Shaping a minibinder against a FAS1 domain-containing protein

Target, a FAS1 domain-containing protein from Pseudomonadota: MDRRSTLKLIGGGAALVTLSACAQPQDPDIVDVASGDPNFSTLVAAVAAADLVDTLKGPGPFTVFAPTNDAFAALPAGTLDSLLLPENKDQLVNILTYHVVPGQITAGDVLGTRQNVTTVQGGTLDVNGIVGKFGSGVTVNGANVIQLDIFASNGVIHAIDQVLLP

Starting binder, 69 residues: SDDEAVVKAMRAVIKGMGNMDEKAARRAMKRMRRLIKKMSGKKAKDYEKIAKKYYKIYKYFFAKMRAHQ

This is the structural model for those sequences.
Amino acid sequence: MDRRSTLKLIGGGAALVTLSACAQPQDPDIVDVASGDPNFSTLVAAVAAADLVDTLKGPGPFTVFAPTNDAFAALPAGTLDSLLLPENKDQLVNILTYHVVPGQITAGDVLGTRQNVTTVQGGTLDVNGIVGKFGSGVTVNGANVIQLDIFASNGVIHAIDQVLLP
Amino acid sequence: SDDEAVVKAMRAVIKGMGNMDEKAARRAMKRMRRLIKKMSGKKAKDYEKIAKKYYKIYKYFFAKMRAHQ
């Protein structure tokens, strides 16, 4: 219960109000959420290889367009293996940060709109929520968003079916 | 080459995580560390940093999966 309790409330029953509400006791961040889903195991490993774990655990908010394992598997053979070499770390960082947008962009922000958003990498993404026929109805640079609004404590994840390349 | 063997072990850790196979991921993690231990110089240091990150993520991943499932 309550450590929260201690917020002294004034009263006793402390819990009268409140409760709270809120989020889960653990407040999982983007990395926590992605790490709990086997469909993002490739992304999580790539983020670790790029030394971006601490960045994505930062205060945010961030929006992450997260490729699934199948999205990574669609890259030309050998592409991921090459990006995982230490000598190619800067290229891996460039690609991964192209998937991250500062700020929280939810389904409510994109459905019915089309907008360009600037990524942490510096390039832009064409986020198109006008009339989709597959999945969520949203594309990002033509990649389909297959699941919107996977919320985390420091942002939101949208699953996509292709790796975005700057 | 040594790089190819380490990358293959990295991919095996990823595959074990994606298949929810903790034993396979653990074996791949151990193999990665053994391969890196036999390397030297800057390349070994670079791979060691990556392996430490992989170890933390792999442990966290399976802990989250057990708690969540």

The site includes helical target residues between Asp32 and Ala49 and between Leu80 and Leu84, with loop residues such as Pro38, Asp51, Leu85 and Pro86. All structures and binding effects described here are computed, not measured in a laboratory. Each variant is made from the working design, the best binder so far. At first this is the starting binder, which cannot be placed reliably on the target.

1. Val7Asn/Lys64Leu changes binder helices 1 and 3, where the original contacts are unknown. Should this variant bind worse than the working design? Prediction: yes, worse. Its placement is also uncertain, so contacts cannot explain the loss.

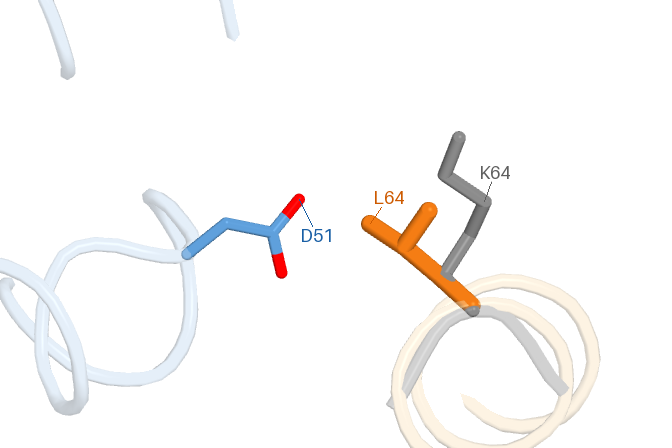
Lys64Leu near target Asp51, with the old binder laid onto the new pose, the old side chain gray, the new one orange and the target blue. Dashes in these pictures mark polar contacts in a single prediction; the text goes by what most predictions agree on, which may be fewer bonds.

2. Gly18Tyr/Tyr54Val adds a ring to binder helix 1 and removes one from helix 3, at positions without established contacts. Does the binder now attach better? Prediction: no, less well. No dependable binding mode emerges, and the two effects cannot be separated.

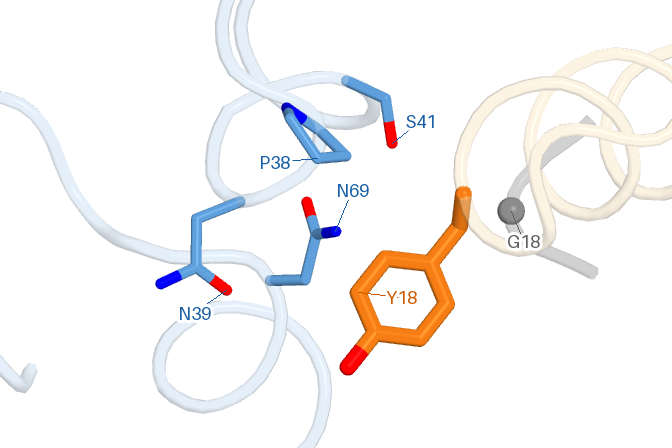
Gly18Tyr with target Pro38, Asn39, Ser41 and Asn69.

3. Tyr54Ser replaces the same tyrosine, its partners unknown, with a small polar residue. Is it worth making? Prediction: probably not, as binding is expected to fall. Placement remains unresolved, though the position may need a larger side chain.

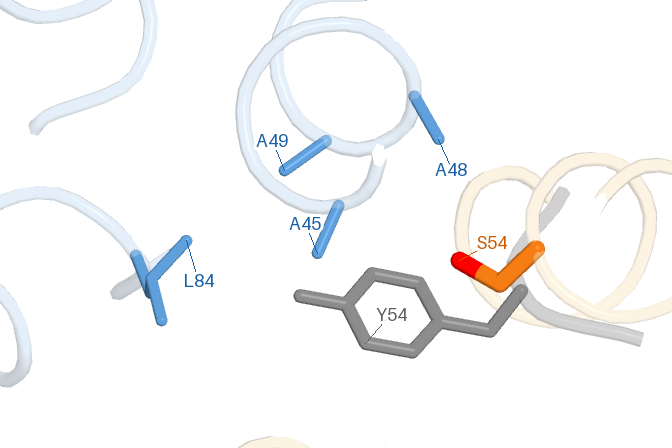
Tyr54Ser with target Ala45, Ala48, Ala49 and Leu84.

4. Arg11Gly removes a positive side chain, with no assigned partner, from binder helix 1. How should it rank against the working design? Prediction: below it. There are no trustworthy contacts to interpret, but losing the side chain or loosening the helix with glycine could matter.

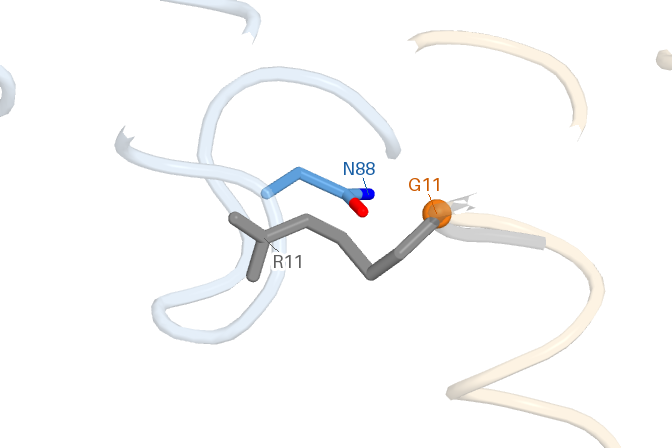
Arg11Gly near target Asn88, with the old binder laid onto the new pose.

5. Ile57Leu/Tyr60Phe moves a branch point and removes a hydroxyl in binder helix 3, where contacts are still undefined. Would this variant be preferred? Prediction: yes, it binds far better and becomes the working design. The binder now has a clear placement, with Leu57 against target Val44 and Ala45, and Phe60 against target Asp32 and Ser35. A better nonpolar fit is plausible, but neither mutation can be credited alone.

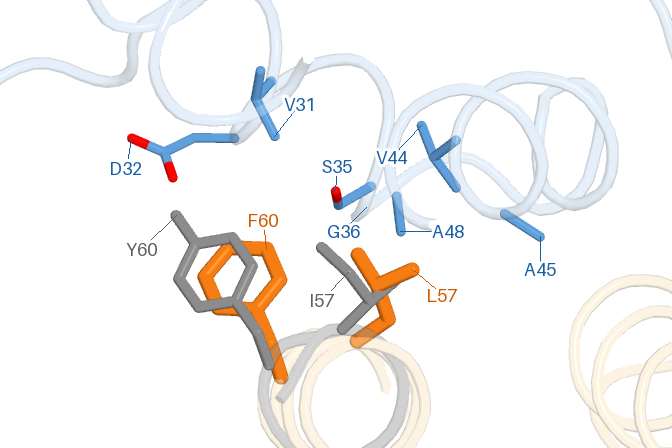
Ile57Leu/Tyr60Phe with target Val31, Asp32, Ser35, Gly36, Val44, Ala45 and Ala48.

6. Tyr54Phe takes the hydroxyl from a residue that touches target Ala45 and Ala48 and hydrogen-bonds to the Ala45 backbone. Should this variant bind worse? Prediction: no, it should bind better, and the mutation is kept. Phe54 still rests on target Ala45, while the backbone of binder Gly18 gains a hydrogen bond to target Ser41. This alanine-rich surface may suit a nonpolar ring enough to outweigh the lost bond.

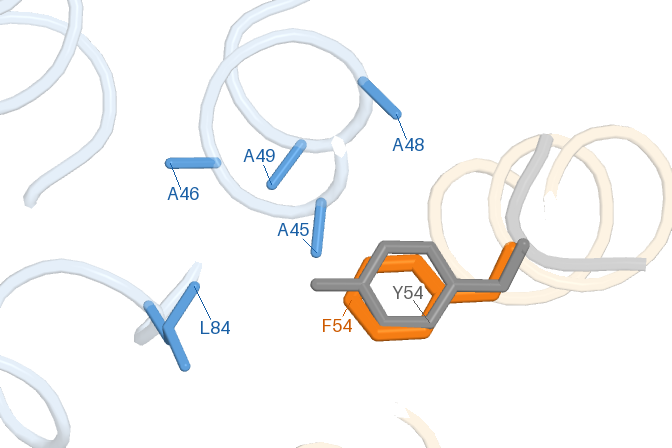
Tyr54Phe with target Ala45, Ala46, Ala48, Ala49 and Leu84.

7. Tyr47Ser removes a ring in binder helix 3 that lies against target Pro86. Does the binder attach better afterward? Prediction: no, far less well. It can no longer be placed reliably. Aromatic rings often stack favorably on proline, and serine is probably too small to substitute.

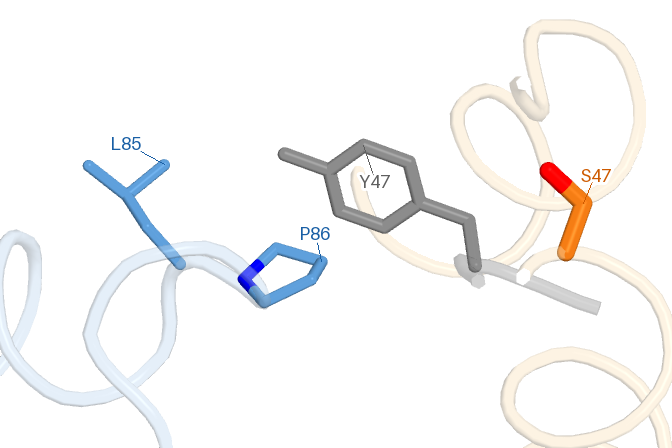
Tyr47Ser with target Leu85 and Pro86, the variant laid onto the earlier design's pose.

8. Arg11Tyr replaces a helix 1 arginine that lies along target Leu80 and Leu84 and forms a salt bridge with target Asp81. Is it worthwhile? Prediction: probably not, as binding is expected to fall sharply. The binding mode becomes uncertain. Arginine seems to suit this spot by combining a long stem for the leucines with a positive tip for the aspartate, which neither tyrosine nor glycine does.

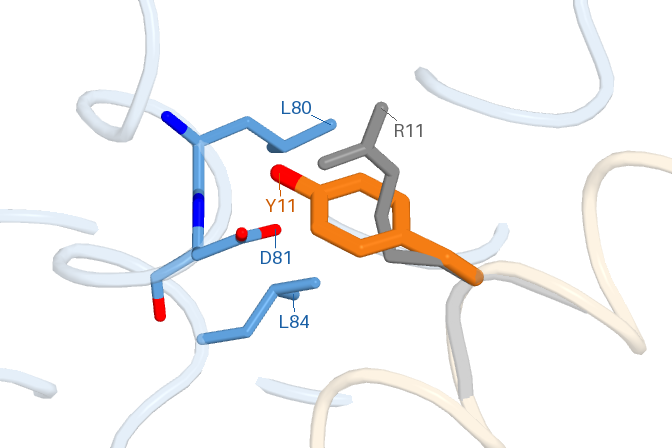
Arg11Tyr with target Leu80, Asp81 and Leu84, the variant laid onto the earlier design's pose.

9. Met20Val shortens a binder loop residue that touches target Pro38. Where should it rank against the working design? Prediction: above it, so the mutation is carried forward. Val20 keeps the proline contact, while binder Ile50 now meets target Ala49 and binder Leu57 reaches target Ser35. The compact valine may let helix 3 settle more closely.

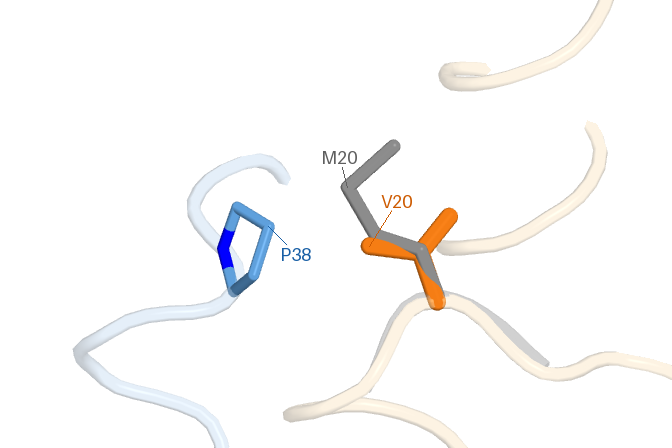
Met20Val with target Pro38.

10. Leu57Gly deletes the helix 3 side chain that covers target Ser35, Val44 and Ala45. Would this variant be preferred? Prediction: no, the working design binds far better. Gly57 only grazes target Val44 and Ala48. Binder Lys53 and Phe61 gain contacts, but binder Val7 and Arg11 lose target Leu84, and binder Ile14 loses its backbone hydrogen bond to target Ser41. The gap probably shifts the binder at the expense of helix 1.

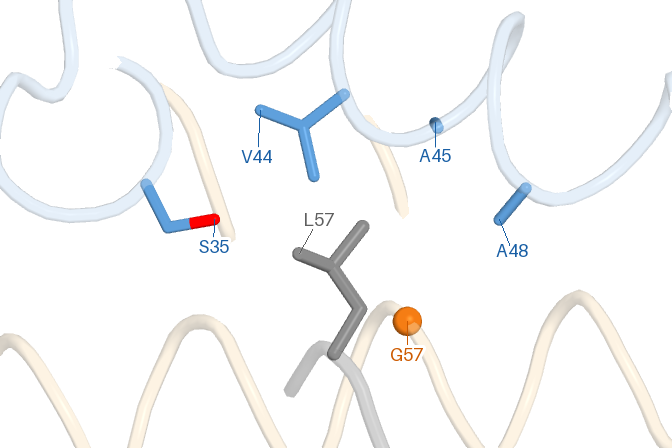
Leu57Gly with target Ser35, Val44, Ala45 and Ala48.

11. Lys53Met/Leu57Phe enlarges that same leucine and replaces a helix 3 lysine that touches target Ala48 and forms a salt bridge with target Asp51. Should this variant bind worse? Prediction: yes, worse. Met53 meets target Ala48 and Val53, and Phe57 spreads over target Val31, Ser35, Val44, Ala48 and Val53. Binder Lys49 takes over the salt bridge. Broader contact need not mean a better fit: the ring may be too bulky, or the original charge pair better placed.

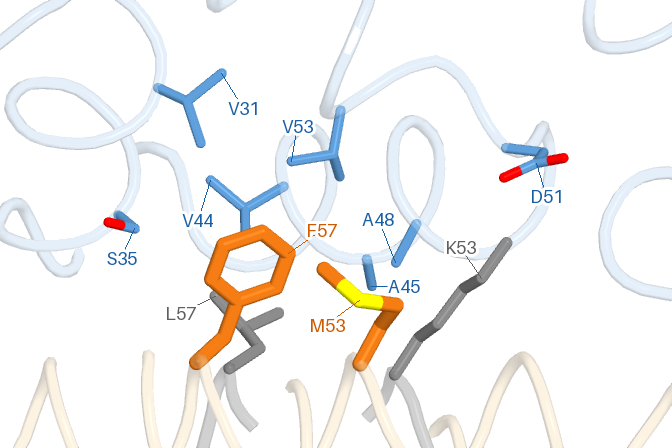
Lys53Met/Leu57Phe with target Val31, Ser35, Val44, Ala45, Ala48, Asp51 and Val53.

12. Val7Ala/Met17Tyr alters binder helix 1, where the valine touches target Asp81, Leu84 and Leu85, and the methionine touches target Ser41. Does the binder attach better than before? Prediction: no, much less well. It loses its defined placement. Alanine may leave the leucines uncovered, or tyrosine may crowd the serine, but the pair does not reveal which matters.

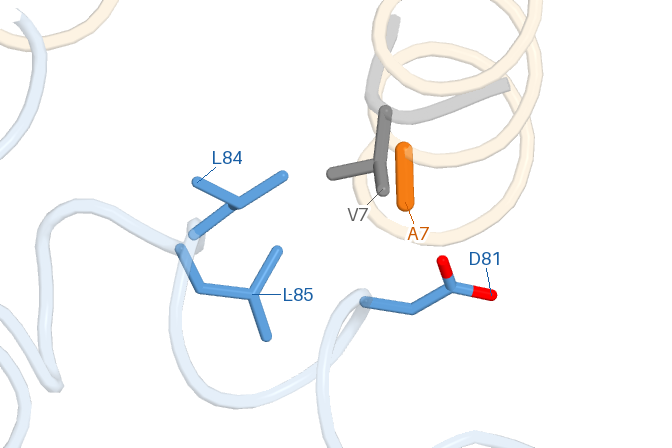
Val7Ala with target Asp81, Leu84 and Leu85.

13. Tyr47Ala exchanges the ring on target Pro86 for a small, helix-favoring residue. Is it worth making? Prediction: probably not, as a large drop in binding is expected. As with serine, no reliable placement remains. Since alanine suits helices, the missing ring is the likelier cause of both losses.

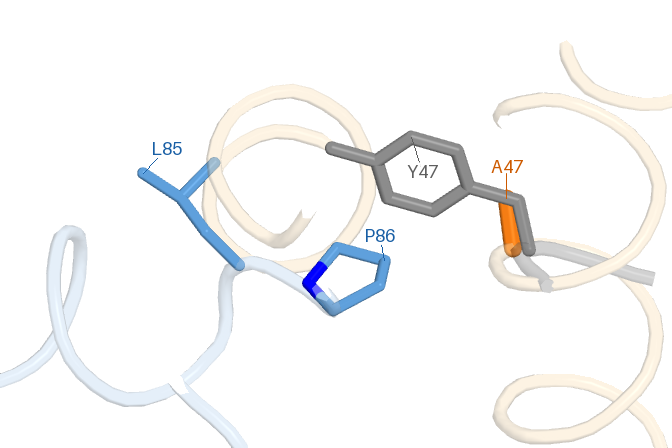
Tyr47Ala with target Leu85 and Pro86, the variant laid onto the earlier design's pose.

14. Gly18Ala adds a methyl group where the backbone of binder helix 1 hydrogen-bonds to target Ser41. How should it rank? Prediction: about level with the working design, which keeps its glycine. Ala18 only brushes target Pro38, Ser41 and Asn69. Alanine's preference for helices may offset the lost hydrogen bond.

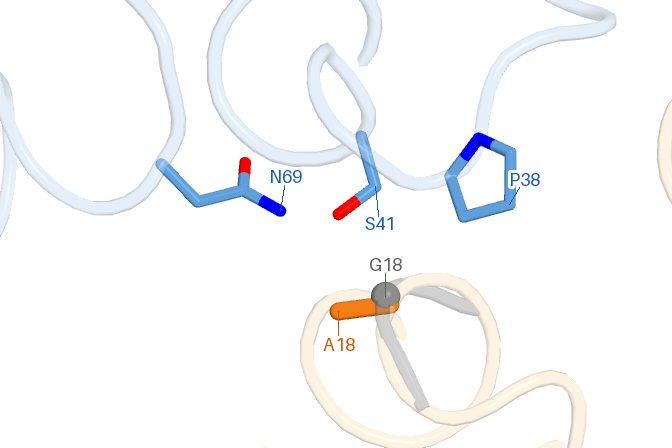
Gly18Ala with target Pro38, Ser41 and Asn69.

15. Leu57Gln puts a polar amide where leucine meets target Ser35, Val44 and Ala45. Would it be the better choice for engaging the target? Prediction: no, the working design binds far better. Gln57 touches target Ser35 and Val44 and hydrogen-bonds to the serine. Binder Lys49 and Lys53 form new salt bridges with target Asp51 and Asp54, respectively, though Lys49 also nears the like-charged target Lys89. Binder helix 1 loses contacts with target Ser41, Leu84 and Leu85. The new polar bonds probably cannot repay these losses and the cost of burying an amide.

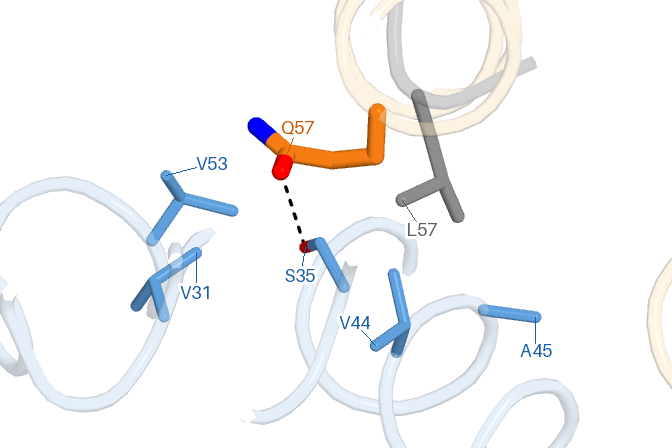
Leu57Gln with target Val31, Ser35, Val44, Ala45 and Val53.

16. Phe54Ile swaps the helix 3 ring resting on target Ala45 for a branched nonpolar side chain. Should this variant bind worse? Prediction: yes, worse than the working design. Ile54 keeps that contact, but binder Leu57 loses target Ser35 and Ala45, and binder Val7 loses target Leu85. Together with the serine and valine variants, this suggests that position 54 needs a ring's size and shape to seat the binder.

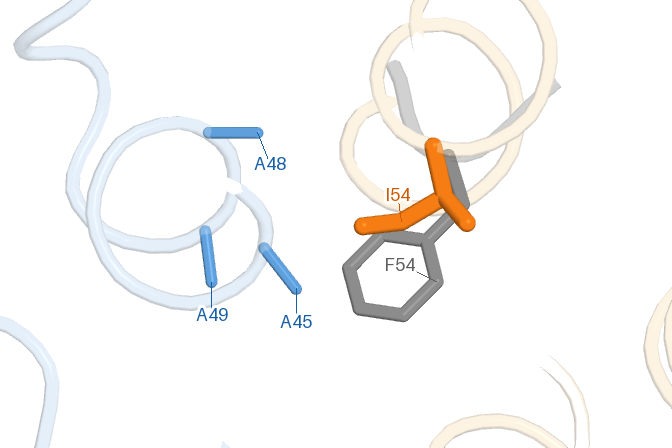
Phe54Ile with target Ala45, Ala48 and Ala49.

The best design overall carries Met20Val/Tyr54Phe/Ile57Leu/Tyr60Phe. It is predicted to bind far better than the starting binder, with a confidently modelled interface.

Final binder: SDDEAVVKAMRAVIKGMGNVDEKAARRAMKRMRRLIKKMSGKKAKDYEKIAKKFYKLYKFFFAKMRAHQ

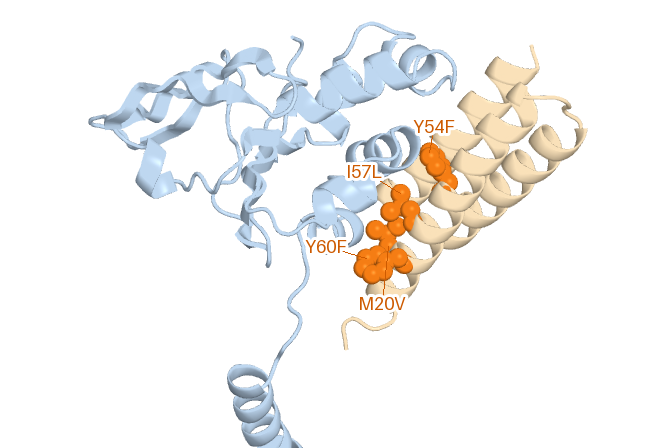
The whole final complex, with the target pale blue, the binder pale orange and the side chains that differ from the start as orange spheres.

The predictions favor a binder whose helix 3 presents a largely nonpolar face to the target. They prefer leucine at binder position 57, over target Ser35, Val44 and Ala45, and phenylalanine at 54, on target Ala45. Binder Tyr47 supplies a ring for target Pro86. Binder Phe60 and Lys53 belong to the favored interface too, although neither is tested alone.

On binder helix 1, the predictions favor Arg11, which pairs with target Asp81 while covering the nearby leucines. Binder Val7 probably helps on the same patch. Glycine and alanine serve about equally at binder position 18, and valine is preferred to methionine at loop position 20, against target Pro38.

The predictions argue against small residues at binder position 47, nonaromatic ones at 54, glycine or glutamine at 57, and removing the arginine at 11. They also caution against gaining contacts on one helix while loosening the other.